Client: My target is a Fur family ferric uptake regulator from Clostridia: MTIKIKNVKDKLAANNYKMTSQRRIILESIIENEGEHLSAEEIYARVKEEEPGIGLATVYRTLELFCDLNILHQLNFDDNCRRYELNHENKHHHHLICINCGSITEFNDEILEDFETGIEQEHNFSVTDHRIKFYGYCKNCQ

My starting design is an 80-residue minibinder: DEWIEYPFKDNDGKYRDRALVRVDGNKLFVIFFYNKANGRQLRVVVEIVFEEPPKSEEAVLKFVFALFLRFREIAEKLLQ

Co-folded model of the target and the binder:
Amino acid sequence: MTIKIKNVKDKLAANNYKMTSQRRIILESIIENEGEHLSAEEIYARVKEEEPGIGLATVYRTLELFCDLNILHQLNFDDNCRRYELNHENKHHHHLICINCGSITEFNDEILEDFETGIEQEHNFSVTDHRIKFYGYCKNCQ
Amino acid sequence: DEWIEYPFKDNDGKYRDRALVRVDGNKLFVIFFYNKANGRQLRVVVEIVFEEPPKSEEAVLKFVFALFLRFREIAEKLLQ
Repeated sequence: MTIKIKNVKDKLAANNYKMTSQRRIILESIIENEGEHLSAEEIYARVKEEEPGIGLATVYRTLELFCDLNILHQLNFDDNCRRYELNHENKHHHHLICINCGSITEFNDEILEDFETGIEQEHNFSVTDHRIKFYGYCKNCQ
Repeated sequence: DEWIEYPFKDNDGKYRDRALVRVDGNKLFVIFFYNKANGRQLRVVVEIVFEEPPKSEEAVLKFVFALFLRFREIAEKLLQ
């Protein structure tokens, strides 16, 4: 696992922000639960166990800052629930997500290799980036 | 910037599958819903960035249909 805290600290510093203890704890909670796509309230609940004095407003402001700086990517589903994941810039990480248990498997671009070549040529589109997430039921939840 | 719903035929020829599609400049957002006979639903959430904005809604829909077919194959292989 690449340590992402140093990169986030550098991004904050480049934009005149500091890696405060509250920002670090929030970031660490997201890293520890990578792939669960937590909501702000779920992040707050986990962080509050380690930092009981933290307020929900601080969590919202920190998540917004991290999204503004492209540290996090905000996800919207069909229910308008806003969820957050780490933004792995310049990496095409594709996720298989179990709807029942939340387990996540990452797969490489080999499975999608023909996606860019065949579909782009057939439909006269030039794709510069893509992000794809698959949701279903894992072997254990069948 | 609005989500538009498109129905799609499933493997039985019935309109049980669908996509939500939104185009925002040079970005295409799609959510595919594949409904299984056992009542379960597979979903594929897609963001695609084009070099240039799509020139027609018709071209986008043809592209989305190609994605629908391809991602159904992938989802069925990778998820049960």

How does it sit?

Consultant: Every structure and outcome here is a prediction, with no experimental backing. The binder's fourth strand pairs backbone to backbone with the target's strand from T128 to Y135. The binder's helix lays F63, L67 and F71 against a hydrophobic surface including target F115, I119, F125 and F134, and its tail reaches target Y137.

Client: Does V to L at position 49, with A to L at position 66, hurt or help?

Consultant: Neither, by prediction, so the starting design remains the current lead. Strand position 49 keeps its backbone hydrogen bonds to target T128 and D129. Helix position 66 trades target H123 for F115 and I119, apparently an even exchange.

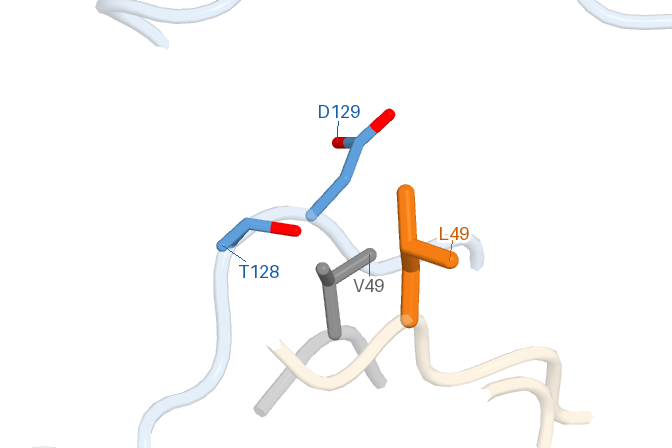
V to L at position 49 beside target T128 and D129, with the old side chain gray, the new orange and target residues blue. Only one of the repeated predictions is pictured each time, with dashes for its possible hydrogen bonds; the text goes by what most predictions agree on, which may be fewer bonds.

Client: Would K to N at position 62 and A to N at position 66 give a firmer hold?

Consultant: No, the predicted hold is about as firm. Helix position 62 only grazes target H123 either way. Binder N66 adds a hydrogen bond to that histidine, perhaps merely replacing one to water.

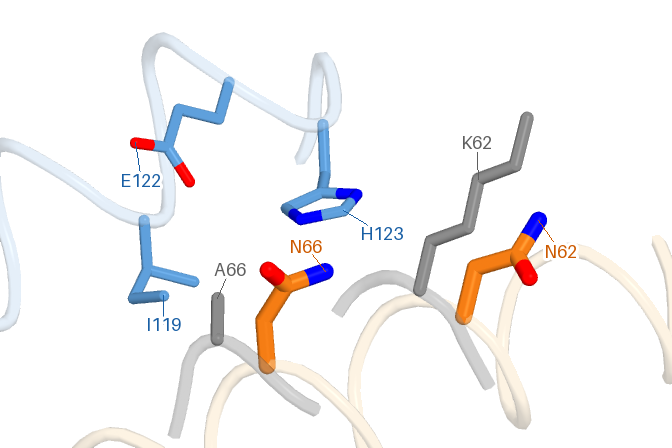
K to N at position 62 and A to N at position 66, near target I119, E122 and H123.

Client: Do E to W at position 51 and L to W at position 79 affect binding?

Consultant: They don't appear to in the model. Loop position 51 keeps its backbone pairing with target S126 but loses another hydrogen bond to it. Binder W79 reaches target L96, I97, Y137 and C138 while leaving F134, so gains and losses may cancel.

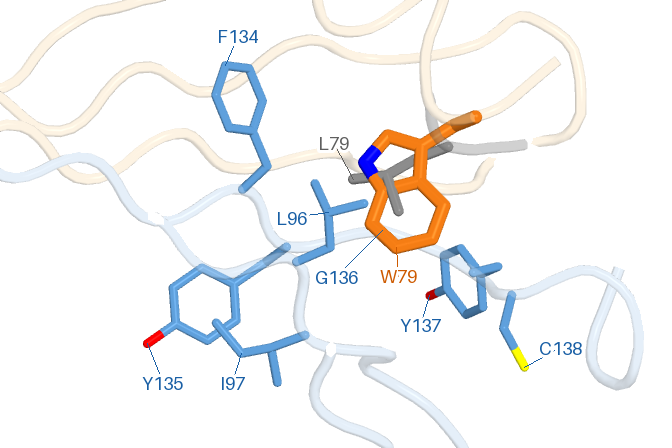
L to W at position 79, with target L96, I97 and F134 through C138.

Client: Plainly, do R to H at position 40 and V to N at position 49 help or harm?

Consultant: Neither, really, as computed. Binder H40 still rests on target Y137, though arginine's hydrogen bond to target C141 goes. Position 49 again keeps its backbone bonds, which need no particular side chain.

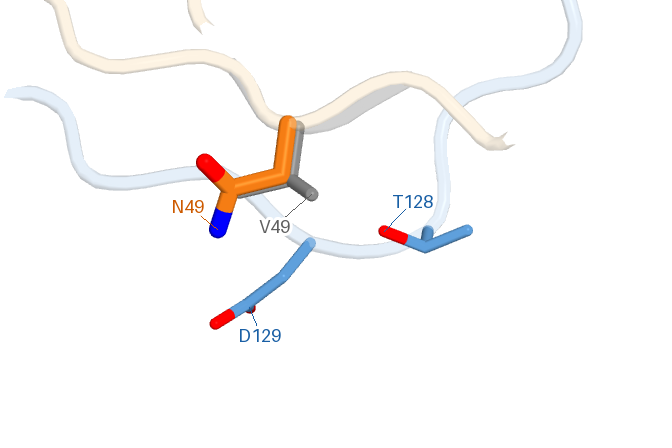
V to N at position 49, beside target T128 and D129.

Client: Is there an affinity gain from V to L at position 45 with A to M at position 75?

Consultant: No, predicted affinity is essentially unchanged. The longer strand residue L45 reaches target F77, while helix position 75 stays on target F134. Binder R43 loses its salt bridge to target D78, possibly offsetting the added packing.

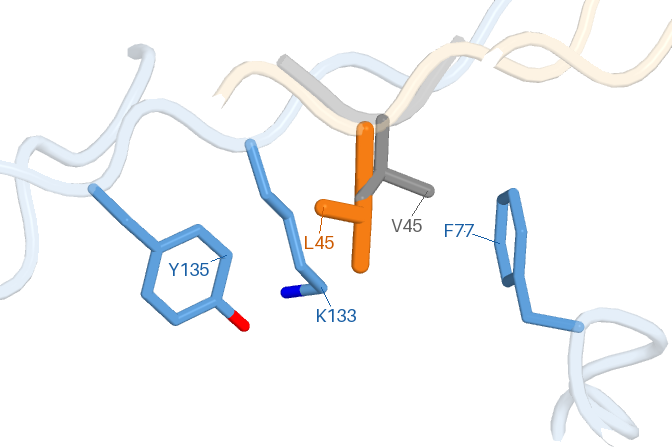
V to L at position 45, with target F77, K133 and Y135.

Client: How do V to E at position 45 and R to P at position 70 change binding?

Consultant: They boost predicted binding, and this variant becomes the current lead. The contacts don't explain why. Binder E45 keeps its strand pairing but approaches the like-charged target D78. Position 70 loses its packing against target I119, and proline usually strains a helix.

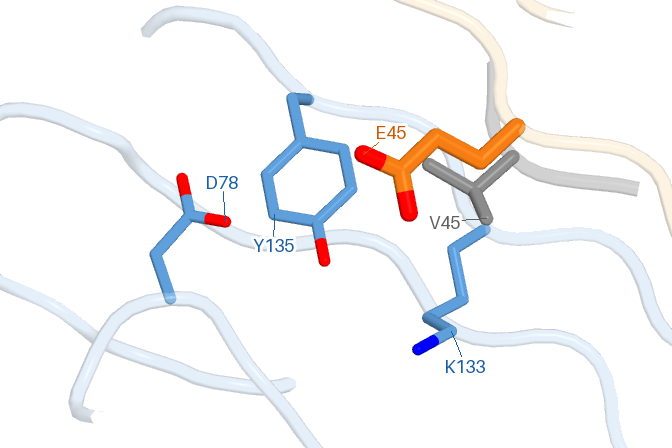
V to E at position 45, with target D78, K133 and Y135.

Client: Do R to A at position 43 and L to M at position 79 hurt or help?

Consultant: They hurt predicted binding relative to the current lead. Alanine cannot keep arginine's salt bridge to target D78. Binder M79 touches target L96 but leaves F134 and Y135, and binder Q80 loses its backbone bond to target Y137. Either substitution could be responsible.

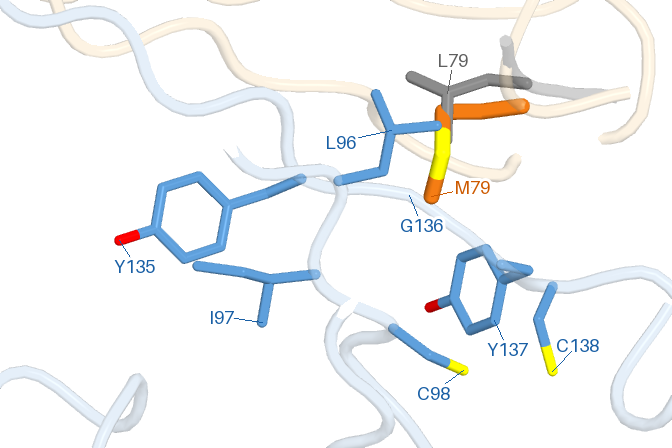
L to M at position 79, near target L96, Y135, G136 and Y137.

Client: Would F to R at position 50 and Q to L at position 80 tighten the grip?

Consultant: No, the modelled grip is looser. Binder R50 bonds to the backbone of target S126 but gives up phenylalanine's packing on V127. Binder E51 comes unpaired from target S126, as does position 80 from target Y137, suggesting that both ends of the interface fray.

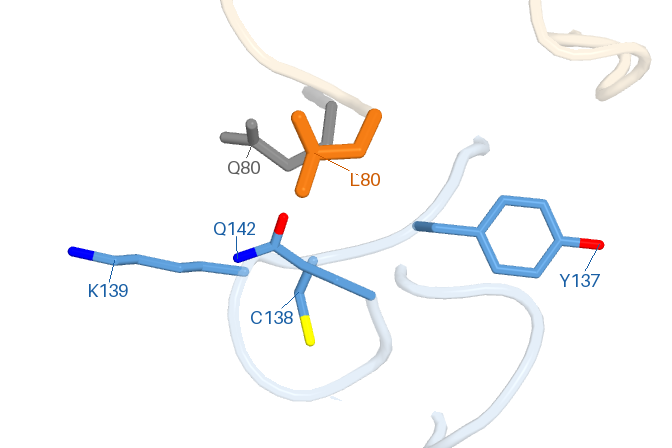
Q to L at position 80, near target Y137 and Q142.

Client: Do L to T at position 42 and Q to K at position 80 affect binding?

Consultant: Not noticeably, by prediction. Strand position 42 hardly meets the target in either form. Binder K80 shifts its packing to target K139 but keeps the backbone bond to Y137, which may be why lysine is tolerated.

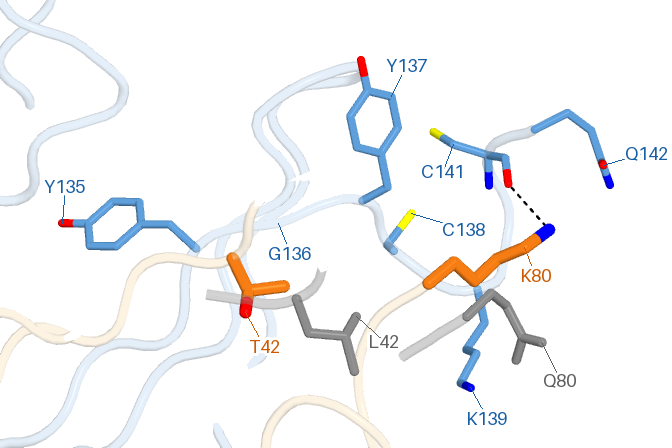
L to T at position 42 and Q to K at position 80, near target Y135 through K139.

Client: Do V to Q at position 46 and I to E at position 74 help or harm?

Consultant: They help in the prediction, and both carry forward into the current lead. Binder Q46 keeps valine's packing on target I132, and its amide adds a hydrogen bond to target H130. Helix position 74 still touches target L112 and F134, though now with a like charge near D109. The new bond is a plausible cause, but the substitutions come together.

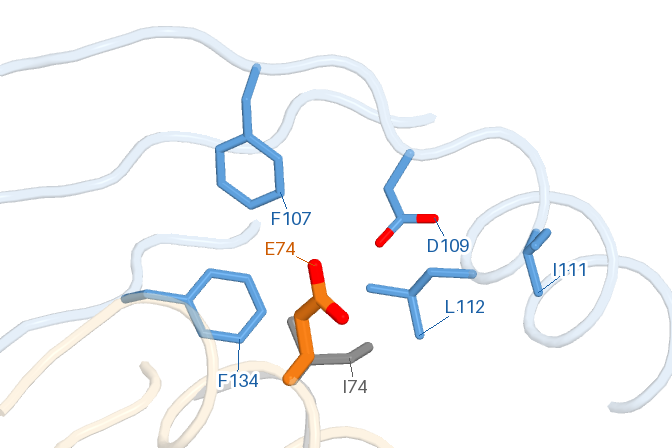
I to E at position 74, near target D109, L112 and F134.

Client: Does affinity rise with L to Y at position 42 and I to Y at position 48?

Consultant: No, computed affinity falls. Position 42 stays marginal. Binder Y48 keeps target H130 but loses V127, and binder Q46 loses its bond to that histidine. The bulky ring may fit poorly where isoleucine sits.

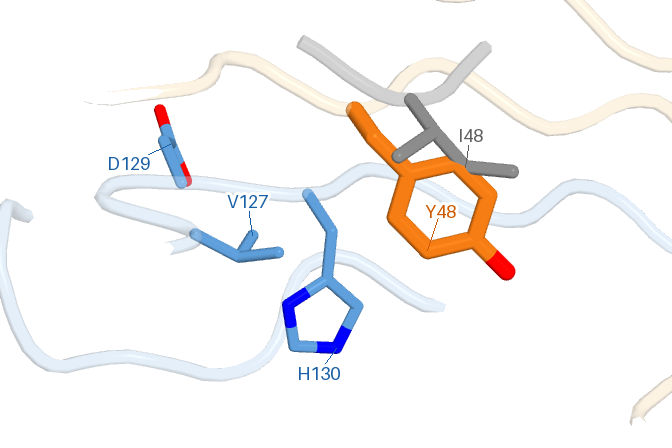
I to Y at position 48, with target V127, D129 and H130.

Client: What do F to M at position 63 and A to L at position 75 do?

Consultant: They erode predicted binding severely. Binder F63 spans target I119, E120, H123 and F125, whereas methionine keeps only I119 and H123. Binder L75 stays on target F134. Since an earlier variant tolerates a larger residue at 75, I suspect the lost ring.

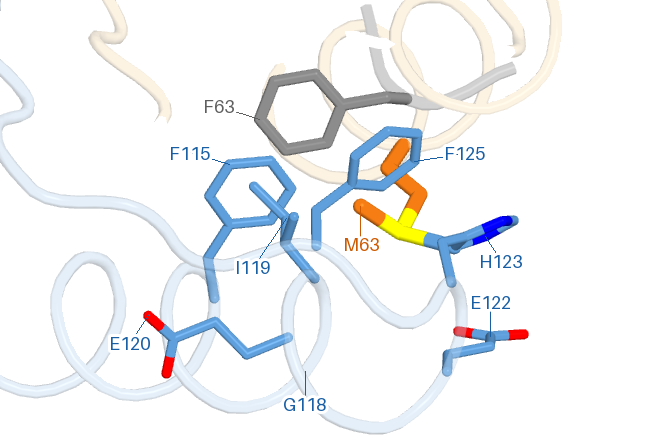
F to M at position 63, near target I119, E120, H123 and F125.

Client: Does L to Y at position 42 hurt or help alongside L to F at position 79?

Consultant: The pair is predicted to hurt. Binder Y42 now rests on target G136. Binder F79 keeps leucine's partners and adds a backbone bond to target Q142, but neighbouring Q80 loses its pairing with target Y137, perhaps a poor trade.

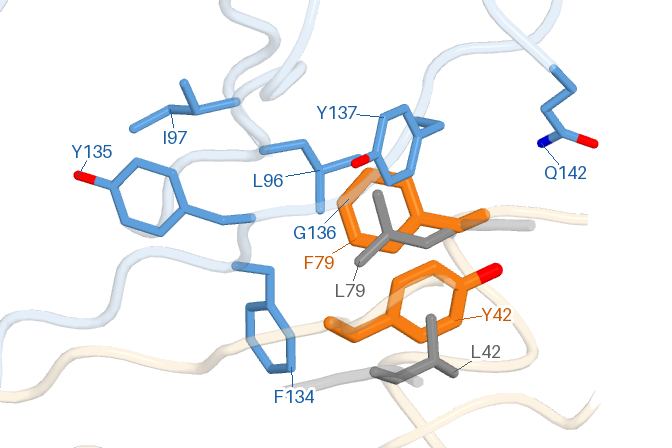
L to Y at position 42 and L to F at position 79, near target L96, G136, Y137 and Q142.

Client: Would L to Y at position 42 with Q to A at position 46 hold more firmly?

Consultant: No, less firmly, as modelled. Alanine cannot hydrogen-bond to target H130 and scarcely reaches I132, while binder Y42 only brushes target Y135. That suggests glutamine matters, although every variant with Y42 fares worse, so tyrosine may share the blame.

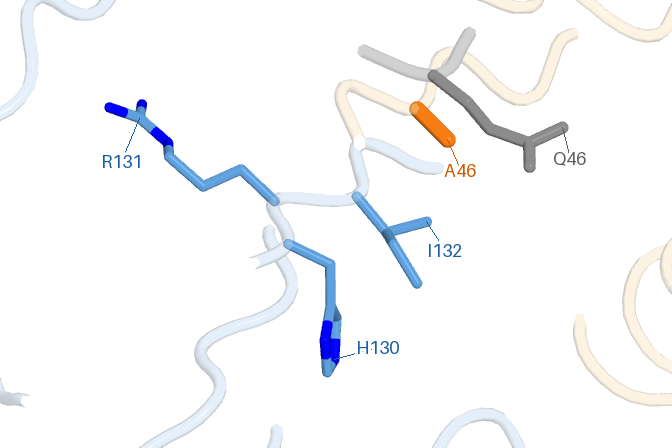
Q to A at position 46, with target H130, R131 and I132.

Client: Do N to H at position 35 and L to F at position 79 affect binding?

Consultant: They seem to: predicted binding weakens. Position 35, on the third strand, has no lasting target contact either way. Binder F79 again gains a bond to target Q142 while Q80 loses its pairing with target Y137, pointing to a disturbed tail.

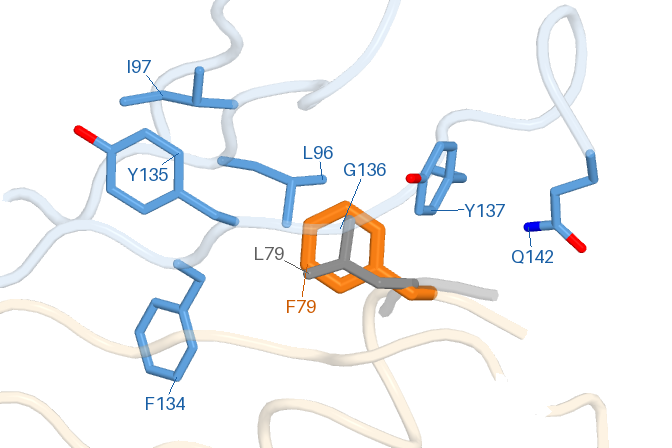
L to F at position 79, near target L96, Y137 and Q142.

Client: Do V to A at position 44 and V to T at position 49 help or harm?

Consultant: They harm predicted binding, and the contacts don't show why. Binder A44 still touches target F134, and binder T49 keeps valine's contacts. Alanine may simply cover less of that aromatic ring.

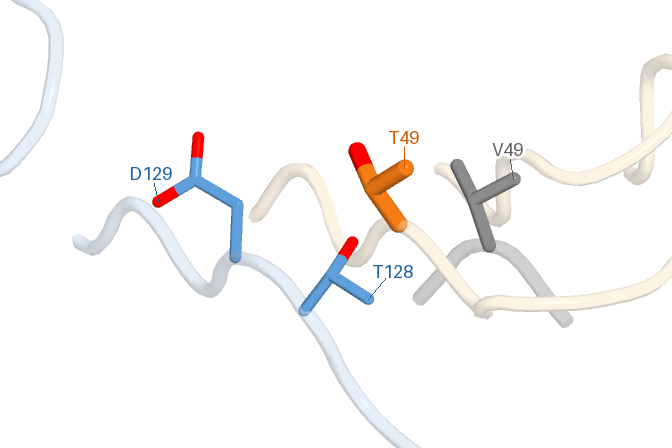
V to T at position 49, beside target T128 and D129.

Client: Is I to Y at position 48 with L to F at position 79 a gain in affinity?

Consultant: No, expected affinity drops. Earlier losses recur: binder Y48 leaves target V127, and binder Q46 and Q80 lose their bonds to target H130 and Y137, respectively. Both rings may unsettle their neighbours.

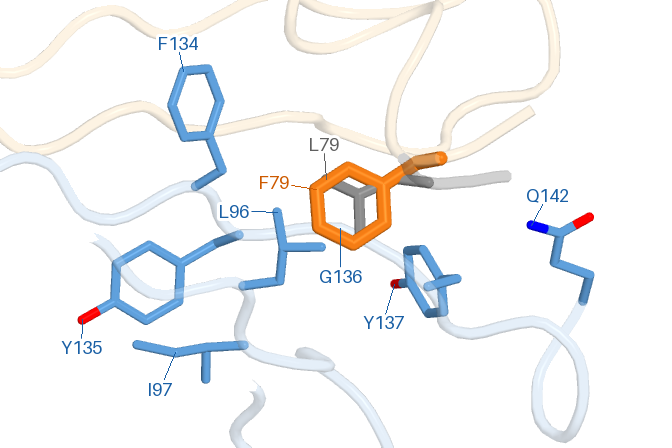
L to F at position 79, with target L96 and F134 through Y137.

Client: How do R to F at position 43 and F to K at position 71 change binding?

Consultant: They erode it sharply in the prediction. Binder F43 keeps its pairing with target Y135 and adds I99. Binder K71 loses all of phenylalanine's packing on target L112, E116 and I132, and binder E74 loses its packing too. A charge facing this largely hydrophobic patch is the likelier cause.

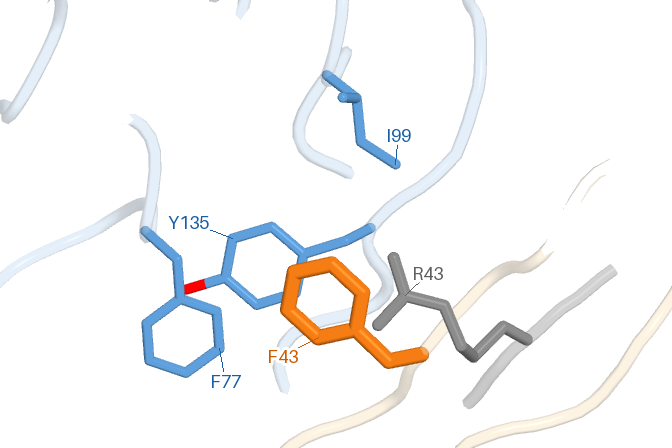
R to F at position 43, with target F77, I99 and Y135.

Client: Do V to T at position 49 and F to Y at position 71 hurt or help?

Consultant: They help predicted binding, and both join the current lead. Tyrosine keeps the ring's contacts, adds target F134 and hydrogen-bonds to target E116, as its hydroxyl allows. Binder T49 keeps its backbone bonds but stops packing against target D129. Tyrosine looks the likelier contributor, though no variant isolates it.

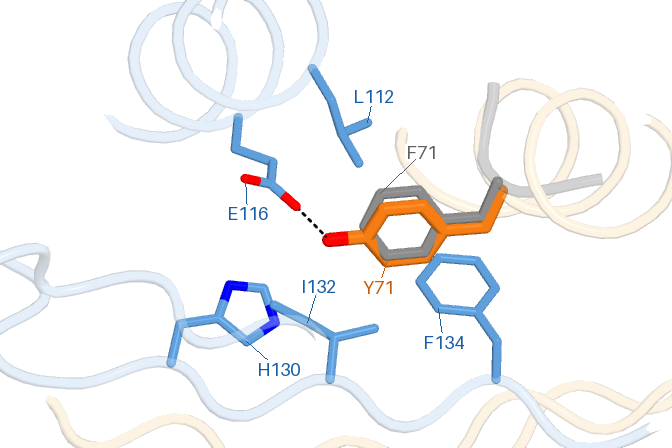
F to Y at position 71, near target L112, E116, I132 and F134.

Client: Which design is best overall?

Consultant: That last variant: DEWIEYPFKDNDGKYRDRALVRVDGNKLFVIFFYNKANGRQLRVEQEITFEEPPKSEEAVLKFVFALFLPYREEAEKLLQ

It carries E45, Q46, T49, P70, Y71 and E74. It is predicted to bind far better than the start, with a confidently modelled interface.

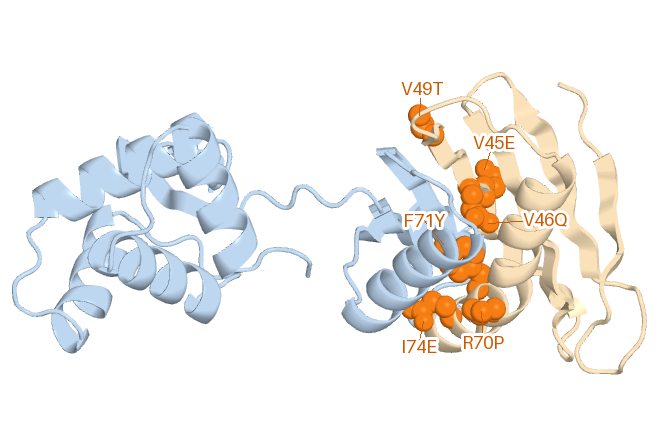
The final complex, with the target pale blue, the binder pale orange and side chains that differ from the start as orange spheres.

Client: So what does this target want from a binder?

Consultant: The predictions favor backbone pairing from binder positions 43 to 51, plus the bond from position 80 to target Y137. Along the strand, they favor hydrophobic V44, I48 and F50, with a polar side chain at 46 long enough to reach target H130. Position 49 accepts several side chains. On the helix they favor aromatic rings: phenylalanine at 63, and tyrosine at 71 within reach of target E116.

They disfavor losing either ring, shrinking 44 or 46, and placing tyrosine at 48, arginine at 50 or phenylalanine at 79. Tryptophan at 79 is tolerated, so preserving the tail's pairing seems to matter more than size. Because the substitutions come in pairs, each of these preferences remains an inference.